# Reading the interface between a minibinder and nodulation protein L

The target was nodulation protein L, and the binder was a 64-residue miniprotein.

Target sequence: MPLKPLMRIHDPESLARGEREFSAEFRAMSQRVLRATELTSRLNVLPFEDEAGKAALFEQLFGQPLPKRVTIYPPFYTDHGLRLELAERVFINQGCTFLDYAGIRLGAGVMVGPKATFITMSHPVDPGERRLYLTGAPIEVEENVWIGAGATLLPGVRIGRDAVIAAGAVVADDVPAASLVAGPKAAVLRQW

Starting binder sequence: GSDDDDPNKIKIKVNDDYTIIARKTVDEYTIKVRDKKGWIAEVQEADDIEELIKKLESLIEELQ

Backbone model:
């Protein structure tokens, strides 16, 4: 199923005149992307022990202090940050990326392996529409989910309580509670 | 509790469908609108108190 349109890239009145000025909403999102990128660039070069510096940068990225007992190991990446919500006891390992414009919620006790990627925005697949608007849908991860290293969660998925996402999996559909999902496993193709 | 006593936080319940949370952060103000399911429906940023007030007034009118 194609994702729903969320944001026009161009101003409709401009398009009616045969022009391609950006919409106000797209300009605002673009400014936030630049701000989030500036903040993460500073976060990711701080000495690890600089707890006060990290806390201040996370507060600016999320628009609020981190919840109690949340741990995030840098490097951390987001193109927005203000729509990423973390419940208590969430753990995020190194190198994770959150493209959270359409909303991401991580429930209590969620553990995220290194280099996991969460994507809530996309483009239309139709080449004629690809640059006209953005599509997207939120990601919801219920409590006590374990997301394996290098997993990718696509727009609109809901991950049920206690589920496990195996390393490297690409999750395009909802995952039932208390389930293990995995992508293709490695196989021996040659020995020597 | 202690989060409701935060001097950097303002909470405005607009109606049964929307609540606005505004916070002063290190160098700006952040505004988040929550819907009744708890999702963040809108985010805005303001550089100073005057801009914050204008944006809050506009949001309250829009969301009613």
């Amino acid at each position: 199923m194609p994702l729903k349109p969320l944001m026009r890239i161009h101003d409709p009145e401009s398009l009616a005149r045969g022009e391609r000025e950006f919409s106000a909403e797209f300009r605002a999102m673009s400014q936030r992307v630049l701000r989030a990128t500036e903040l993460t660039s500073r976060l990711n070069v701080l000495p690890f022990e600089d707890e006060a510096g990290k806390a201040a940068l996370f507060e600016q990225l999320f628009g609020q202090p981190l919840p109690k007992r949340v741990t995030i190991y840098p490097p951390f990446y987001t193109d927005h940050g203000l729509r990423l919500e973390l419940a208590e006891r969430v753990f995020i390992n190194q190198g994770c990326t959150f493209l959270d414009y359409a909303g991401i919620r991580l429930g209590a006790g969620v553990m995220v392996g290194p280099k996991a990627t969460f994507i809530t925005m996309s483009h239309p697949v139709d080449p004629g529409e690809r640059r006209l608007y953005l599509t997207g849908a939120p990601i919801e991860v219920e409590e006590n989910v374990w997301i394996g290293a290098g997993a990718t969660l696509l727009p609109g998925v809901r991950i049920g309580r206690d589920a496990v996402i195996a390393a490297g999996a690409v999750v395009a559909d909802d995952v039932p509670a208390a389930s293990l999902v995995a992508g293709p496993k490695a196989a021996v193709l040659r020995q020597w | 509790g202690s989060d409701d006593d935060d001097p950097n936080k303002i909470k405005i319940k607009v109606n049964d469908d929307y609540t606005i949370i505004a916070r002063k952060t290190v160098d700006e103000y952040t505004i988040k609108v929550r819907d009744k399911k708890g999702w963040i429906a809108e985010v805005q940023e303001a550089d100073d108190i005057e801009e914050l007030i204008k944006k809050l007034e506009s949001l309250i009118e829009e969301l009613q």

The site on the target included helical residues R32, E59, Q60 and F62, loops carrying G63, Q64, L82 and R83, strand residue E85, and a patch around R105, P138 and E140. The binder faced it with three strands and their connecting loops. All structures and binding outcomes here were computed, not measured.

## The binder's strands and flanking loops

The first mutant combined T30L and R34K on the binder's third strand. T30 had rested against target G63 and L82, and R34 had formed a salt bridge with target E85. With these mutations, the complex was predicted to be less stable than with the starting design. Both new side chains kept the old contacts, but others disappeared, including the hydrogen bond from binder K32 to target Q64. The longer leucine may have nudged its neighbours out of place.

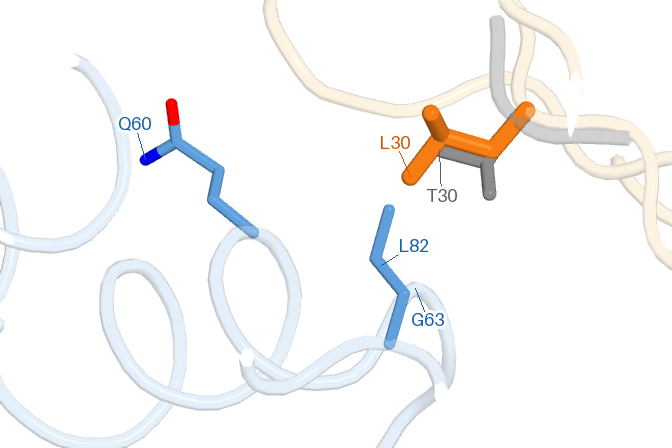
T30L beside target Q60, G63 and L82, with the old side chain gray, the new one orange and target residues blue. In every panel, a dashed line is a polar contact in that particular model; the discussion ignores those that don't recur across predictions.

Next came R23V and W39D. Binder R23 had lain against target Q64, while the loop residue W39 had covered target G103, R105, P138 and E140. Compared with the starting design, the pair was predicted to reduce affinity greatly. No reliable bound arrangement emerged. Trading a broad aromatic ring for a small acid near target E140 plausibly removed packing and added repulsion, though R23V may have contributed.

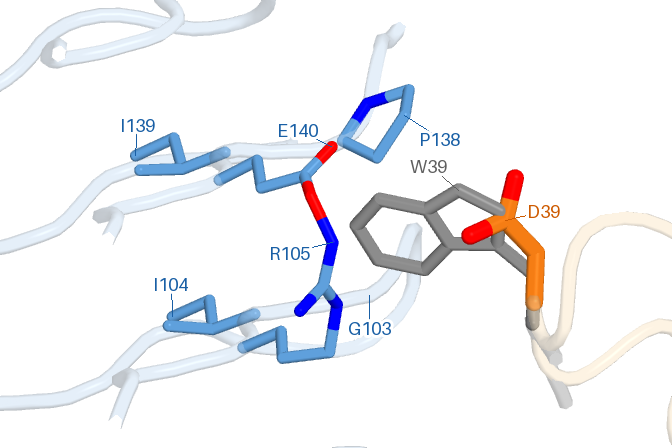
W39D at the target patch around G103, R105, P138 and E140.

D27A and I40A shortened two binder loop residues. D27 had paired with target R35, and I40 had leaned on target R83 and E85. The binder bearing them underperformed the starting design in the prediction. The alanines only grazed those partners, suggesting that a methyl group was too little to replace the acid, the branched hydrocarbon or both.

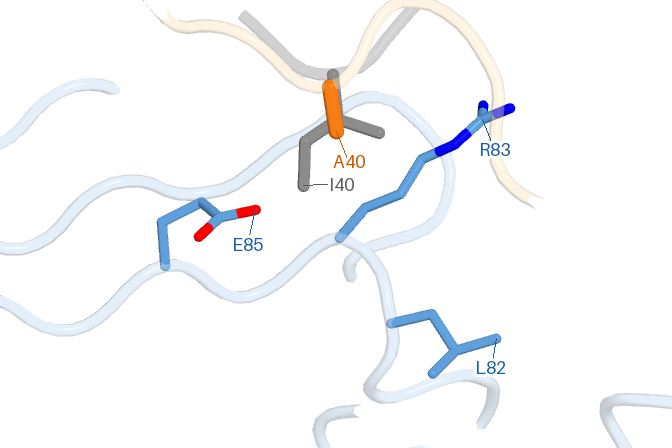
I40A next to target L82, R83 and E85.

E28Y replaced a binder residue that scarcely reached target R32, while R34G removed the side chain paired with target E85. Given both changes, a less stable complex was expected. Y28 hydrogen-bonded to target R32 and the Q60 backbone and lay against R35, but G34 made no lasting contact, and binder D27, K32 and K37 lost polar interactions. The tyrosine's gains apparently could not cover those losses.

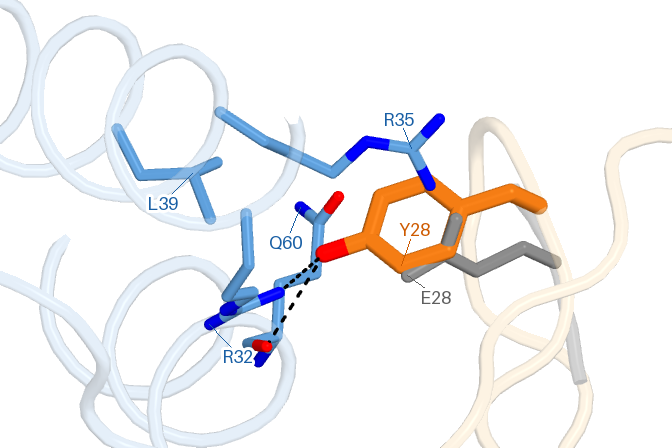
E28Y among target R32, R35, L39 and Q60.

V26W and K32L followed. Binder V26 had touched target Q60, and binder K32 had hydrogen-bonded to target Q64 and the backbone of F62 and L82. Relative to the starting design, predicted affinity fell sharply. The mutant could not be placed on the target with confidence. A leucine side chain cannot donate hydrogen bonds to backbone carbonyls, which offered one explanation; crowding by tryptophan offered another.

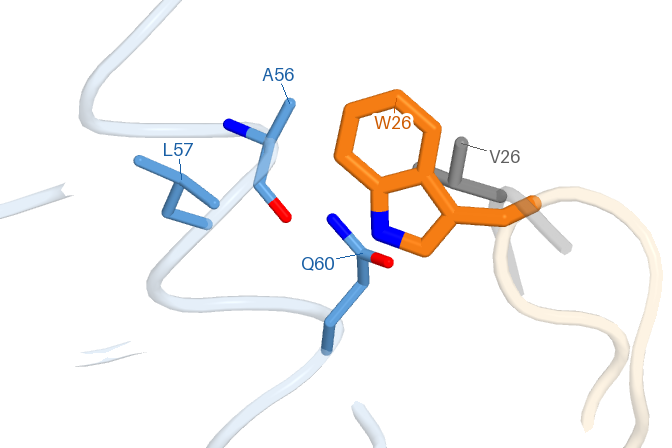
V26W near target A56, L57 and Q60, with the mutant laid onto the earlier design's pose.

K32M changed the same lysine, this time with K37H, at a binder residue whose backbone had hydrogen-bonded to target R105. The binder carrying this pair was computed to fall far short of the starting design. Its bound position was again unresolved. Methionine resembles lysine's flexible stem but lacks the charged tip, so the tip seemed important, although K37H was not tested alone.

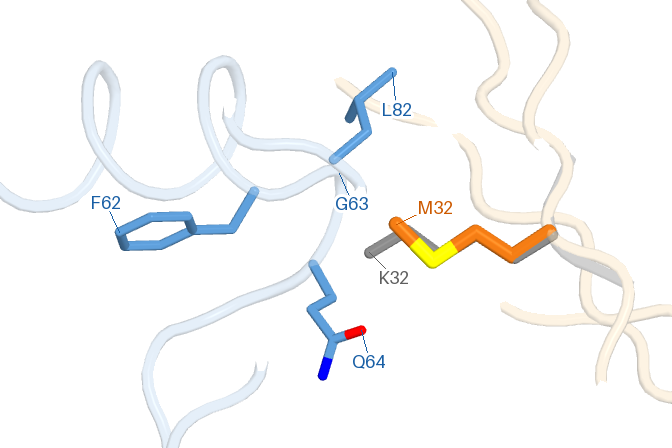
K32M near target F62, G63, Q64 and L82, superimposed on the earlier design's pose.

T30V and R34Y returned to the binder threonine over target G63 and L82 and the arginine paired with target E85. Once the binder acquired them, the modelled complex was more stable, and this became the best design so far. V30 kept the threonine's contacts, while Y34 both hydrogen-bonded to E85 and rested against it. Binder K32 gained a salt bridge to E85, and binder D27 a hydrogen bond to target Q60. Valine, unlike leucine, preserves threonine's shape, and tyrosine may have let the lysine share E85, but their contributions could not be separated.

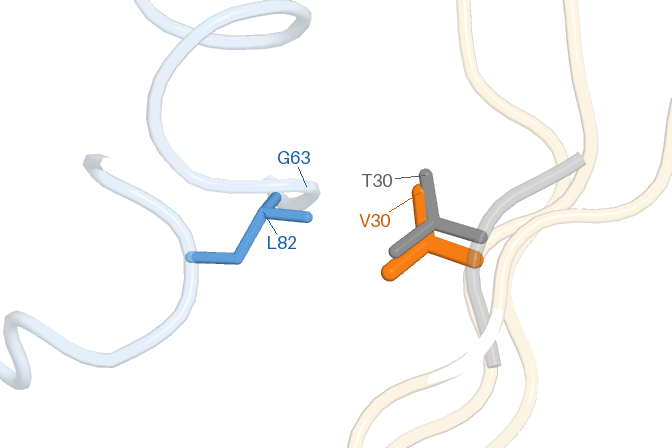
T30V against target G63 and L82.

## The rim of the interface

On this new background, R23Q altered the binder's contact with target Q64, and E45P replaced a fourth-strand glutamate that had paired with target R32 and touched L82. Compared with the best design so far, they were predicted to weaken binding severely. No convincing complex was found. Proline removes both the charge and a backbone hydrogen-bond donor, so it may have disturbed the strand itself.

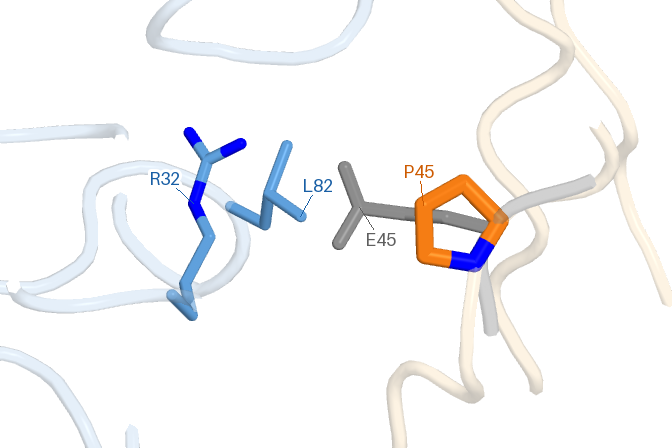
E45P near target R32 and L82, overlaid on the earlier design's pose.

W39F shrank the binder ring covering target G103, I104, R105, P138 and E140, while E45S shortened the partner of target R32. The binder bearing both did far worse in the prediction than the best design so far. F39 reached target I139 but lost G103 and I104, and S45 had no stable contact. Reduced coverage and the missing salt bridge were both plausible costs.

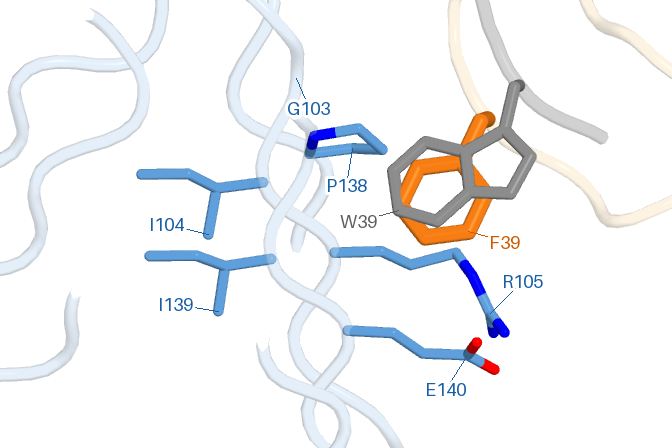
W39F over target G103, I104, R105, P138, I139 and E140.

R23S and D27Q changed the binder arginine beside target Q64 and the aspartate bonded to target R35 and Q60. With these in place, the complex was expected to be much less stable. Both new residues merely brushed the target, and binder K32 lost its hydrogen bond to Q64. Serine probably lacked the reach, and glutamine the charge, to maintain the earlier contacts.

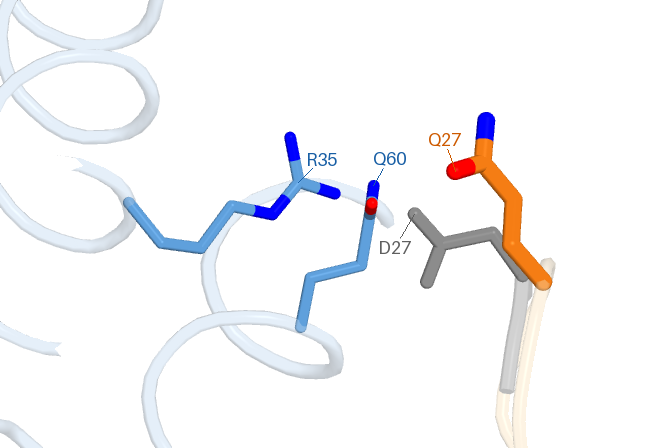
D27Q beside target R35 and Q60.

D27Y replaced that same aspartate, alongside E42D at a binder position that hardly met target R83. Against the best design so far, the pair was predicted to lower affinity substantially. Y27 found no steady partner, and D42 remained peripheral. Losing the aspartate's interactions was the more visible explanation, though perhaps not the whole one.

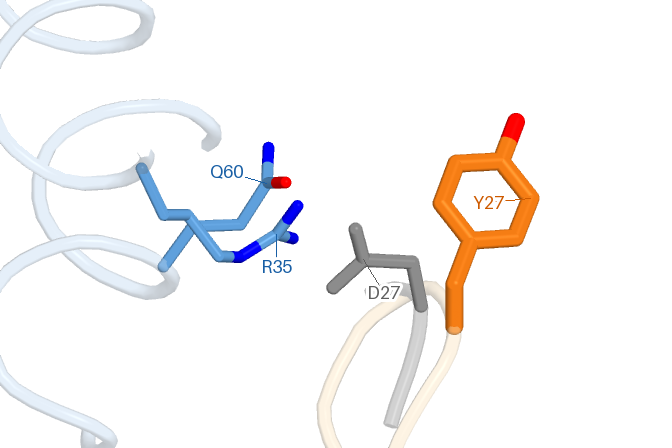
D27Y with target R35 and Q60.

E28K reversed a binder charge at the fringe of target R32. It came with I40V, trimming a residue that had lain against target R83 and E85 and bonded to R83 through its backbone. This binder's computed performance was about that of the best design so far, and neither mutation was kept. K28 made no persistent contact, while V40 retained the backbone bond and the E85 packing. Some contacts elsewhere lapsed, including binder K32's bond to target Q64, so that bond alone seemed dispensable.

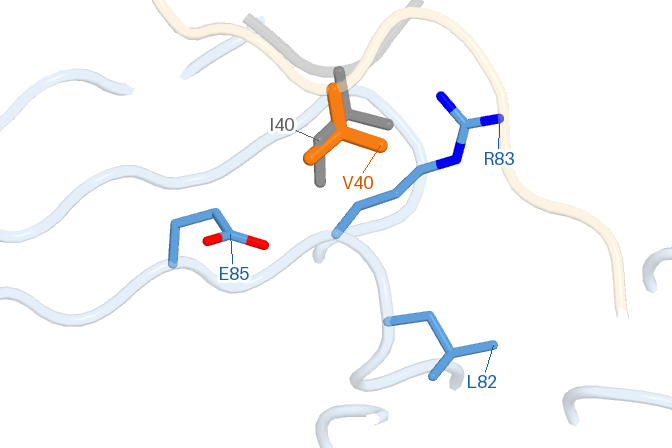
I40V beside target L82, R83 and E85.

## The surfaces facing target E85 and Q60

Y34F removed the binder hydroxyl that had bonded to target E85, and V43F enlarged a valine seated against target L82 and R83. With both, the complex was predicted to be far less stable. It had no dependable binding geometry. The missing hydrogen bond, an oversized ring at position 43, or both could have been responsible.

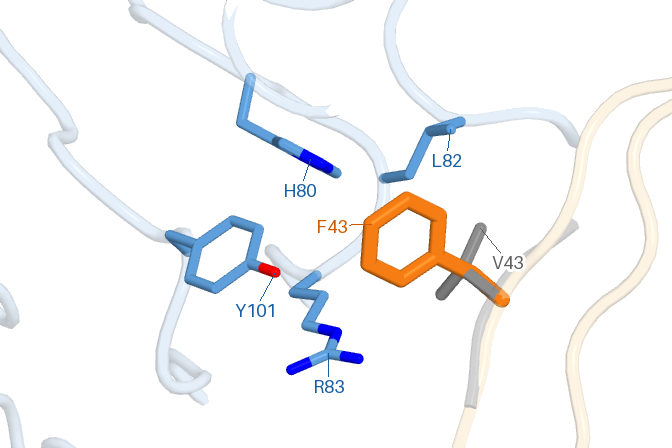
V43F among target H80, L82, R83 and Y101.

T25I and V26A changed adjacent binder residues. T25 had contacted target E59 and G63, and V26 had contacted target A56 and Q60. Compared with the best design so far, they were predicted to enhance affinity, and both were carried forward. I25 spanned target E59, Q60 and G63, while A26 still touched Q60. Isoleucine may have covered the helix end better, with alanine making room. Binder D27 lost its bonds to target R35 and Q60, and binder V30 lost target L82, so those contacts were apparently not essential here.

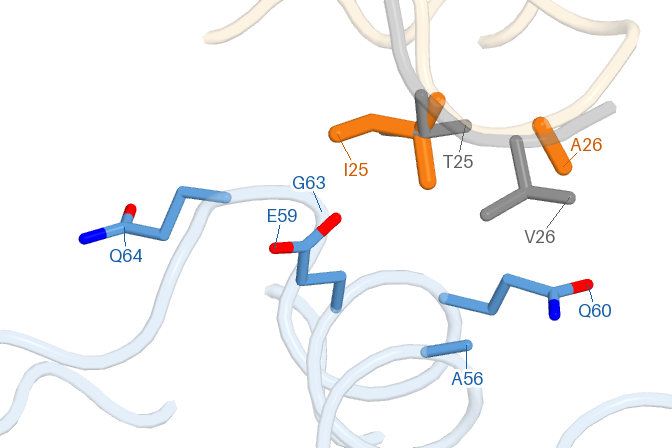
T25I and V26A along target A56, E59, Q60, G63 and Q64.

A26Q lengthened the binder residue beside target Q60, while Y34N replaced the tyrosine that by then bonded to both target Q64 and E85. The binder bearing them was predicted to underperform the best design so far. Q26 still touched Q60, but N34 lost steady contact, and binder K32 lost its salt bridge to E85. Asparagine was probably too short to stand in for tyrosine.

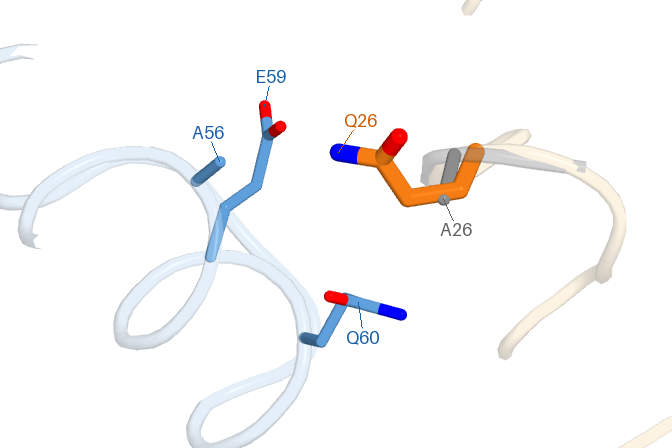
A26Q near target A56, E59 and Q60.

I40Y and E45Y put tyrosines in place of the binder isoleucine on target R83 and E85 and the glutamate paired with target R32. The resulting complex was computed to be much less stable. Y40 added hydrogen bonds to target E85 and the L82 backbone, whereas Y45 touched L82 but had no salt bridge. Losing that charge pair may have outweighed the gains, or Y40 may have intruded on the partners of binder K32. Extra contacts did not guarantee a better prediction.

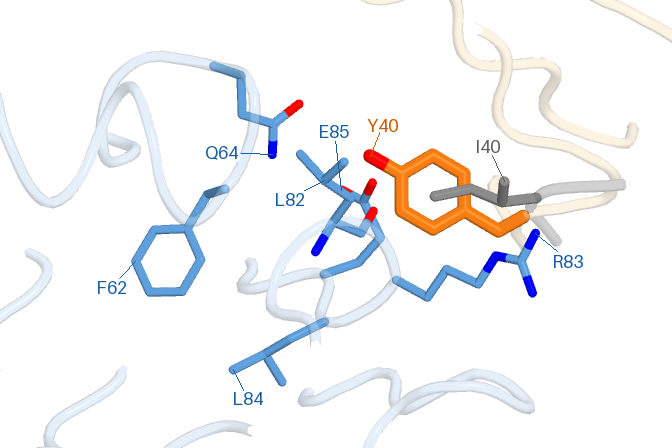
I40Y among target F62, Q64, L82, R83 and E85.

I25V trimmed the binder side chain across target E59, Q60 and G63, and E42L changed the glutamate just within reach of target R83. Relative to the best design so far, they were predicted to leave affinity about the same, and were not adopted. V25 kept the same partners and L42 stayed marginal, suggesting that a smaller branched hydrophobe sufficed at position 25.

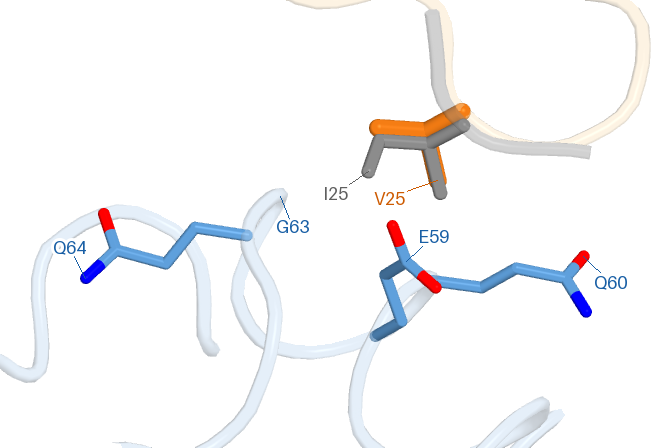
I25V against target E59, Q60, G63 and Q64.

D3V changed a binder loop residue with no consistent target contact. Its companion, K32A, removed the lysine that engaged target Q64, E85 and the backbone of F62 and L82. In the prediction, this binder fell far behind the best design so far. No trustworthy bound structure was obtained. As with leucine and methionine, losing the lysine's amino group was the likeliest cause.

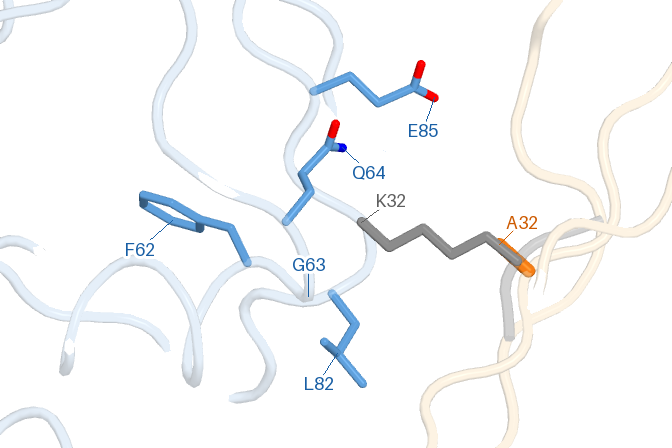
K32A near target F62, G63, Q64, L82 and E85.

## What the target wants from a binder

The best design overall carried T25I, V26A, T30V and R34Y. It was predicted to bind far better than the starting design, with a confidently modelled interface.

Final binder sequence: GSDDDDPNKIKIKVNDDYTIIARKIADEYVIKVYDKKGWIAEVQEADDIEELIKKLESLIEELQ

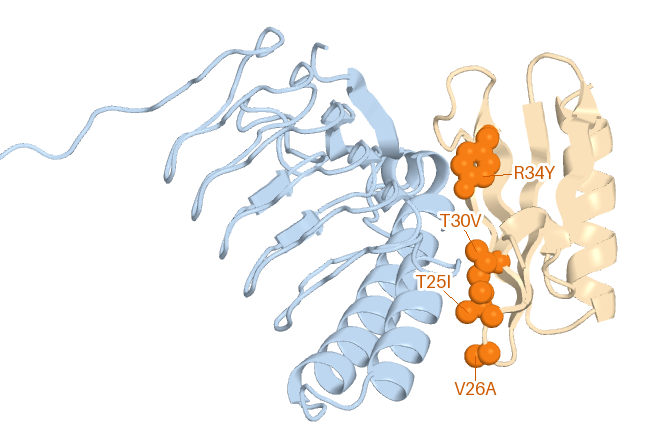
The final complex, with the target pale blue, the binder pale orange and side chains that differ from the start as orange spheres.

The predictions favored a lysine at binder position 32, reaching the target's F62 and L82 backbone and E85, with a tyrosine at 34 supplying both a ring and a hydroxyl. Around these, they favored tryptophan at 39 over the target's R105 and P138 patch, glutamate at 45 opposite target R32, and arginine at 23 along target Q64 and P65. Compact hydrophobic side chains suited the other packing positions: isoleucine or valine at 25 and 40, valine at 30 and 43, and alanine at 26.

The predictions disfavored mutants that removed the charge at binder position 32 or 45, shrank 23, 34 or 39, or put aromatic rings at 26, 40 or 43. Keeping binder D27 also looked prudent, although its contacts did not persist, while positions 28 and 42 tolerated some change. Because every mutant carried two mutations, each single-position preference remained an inference.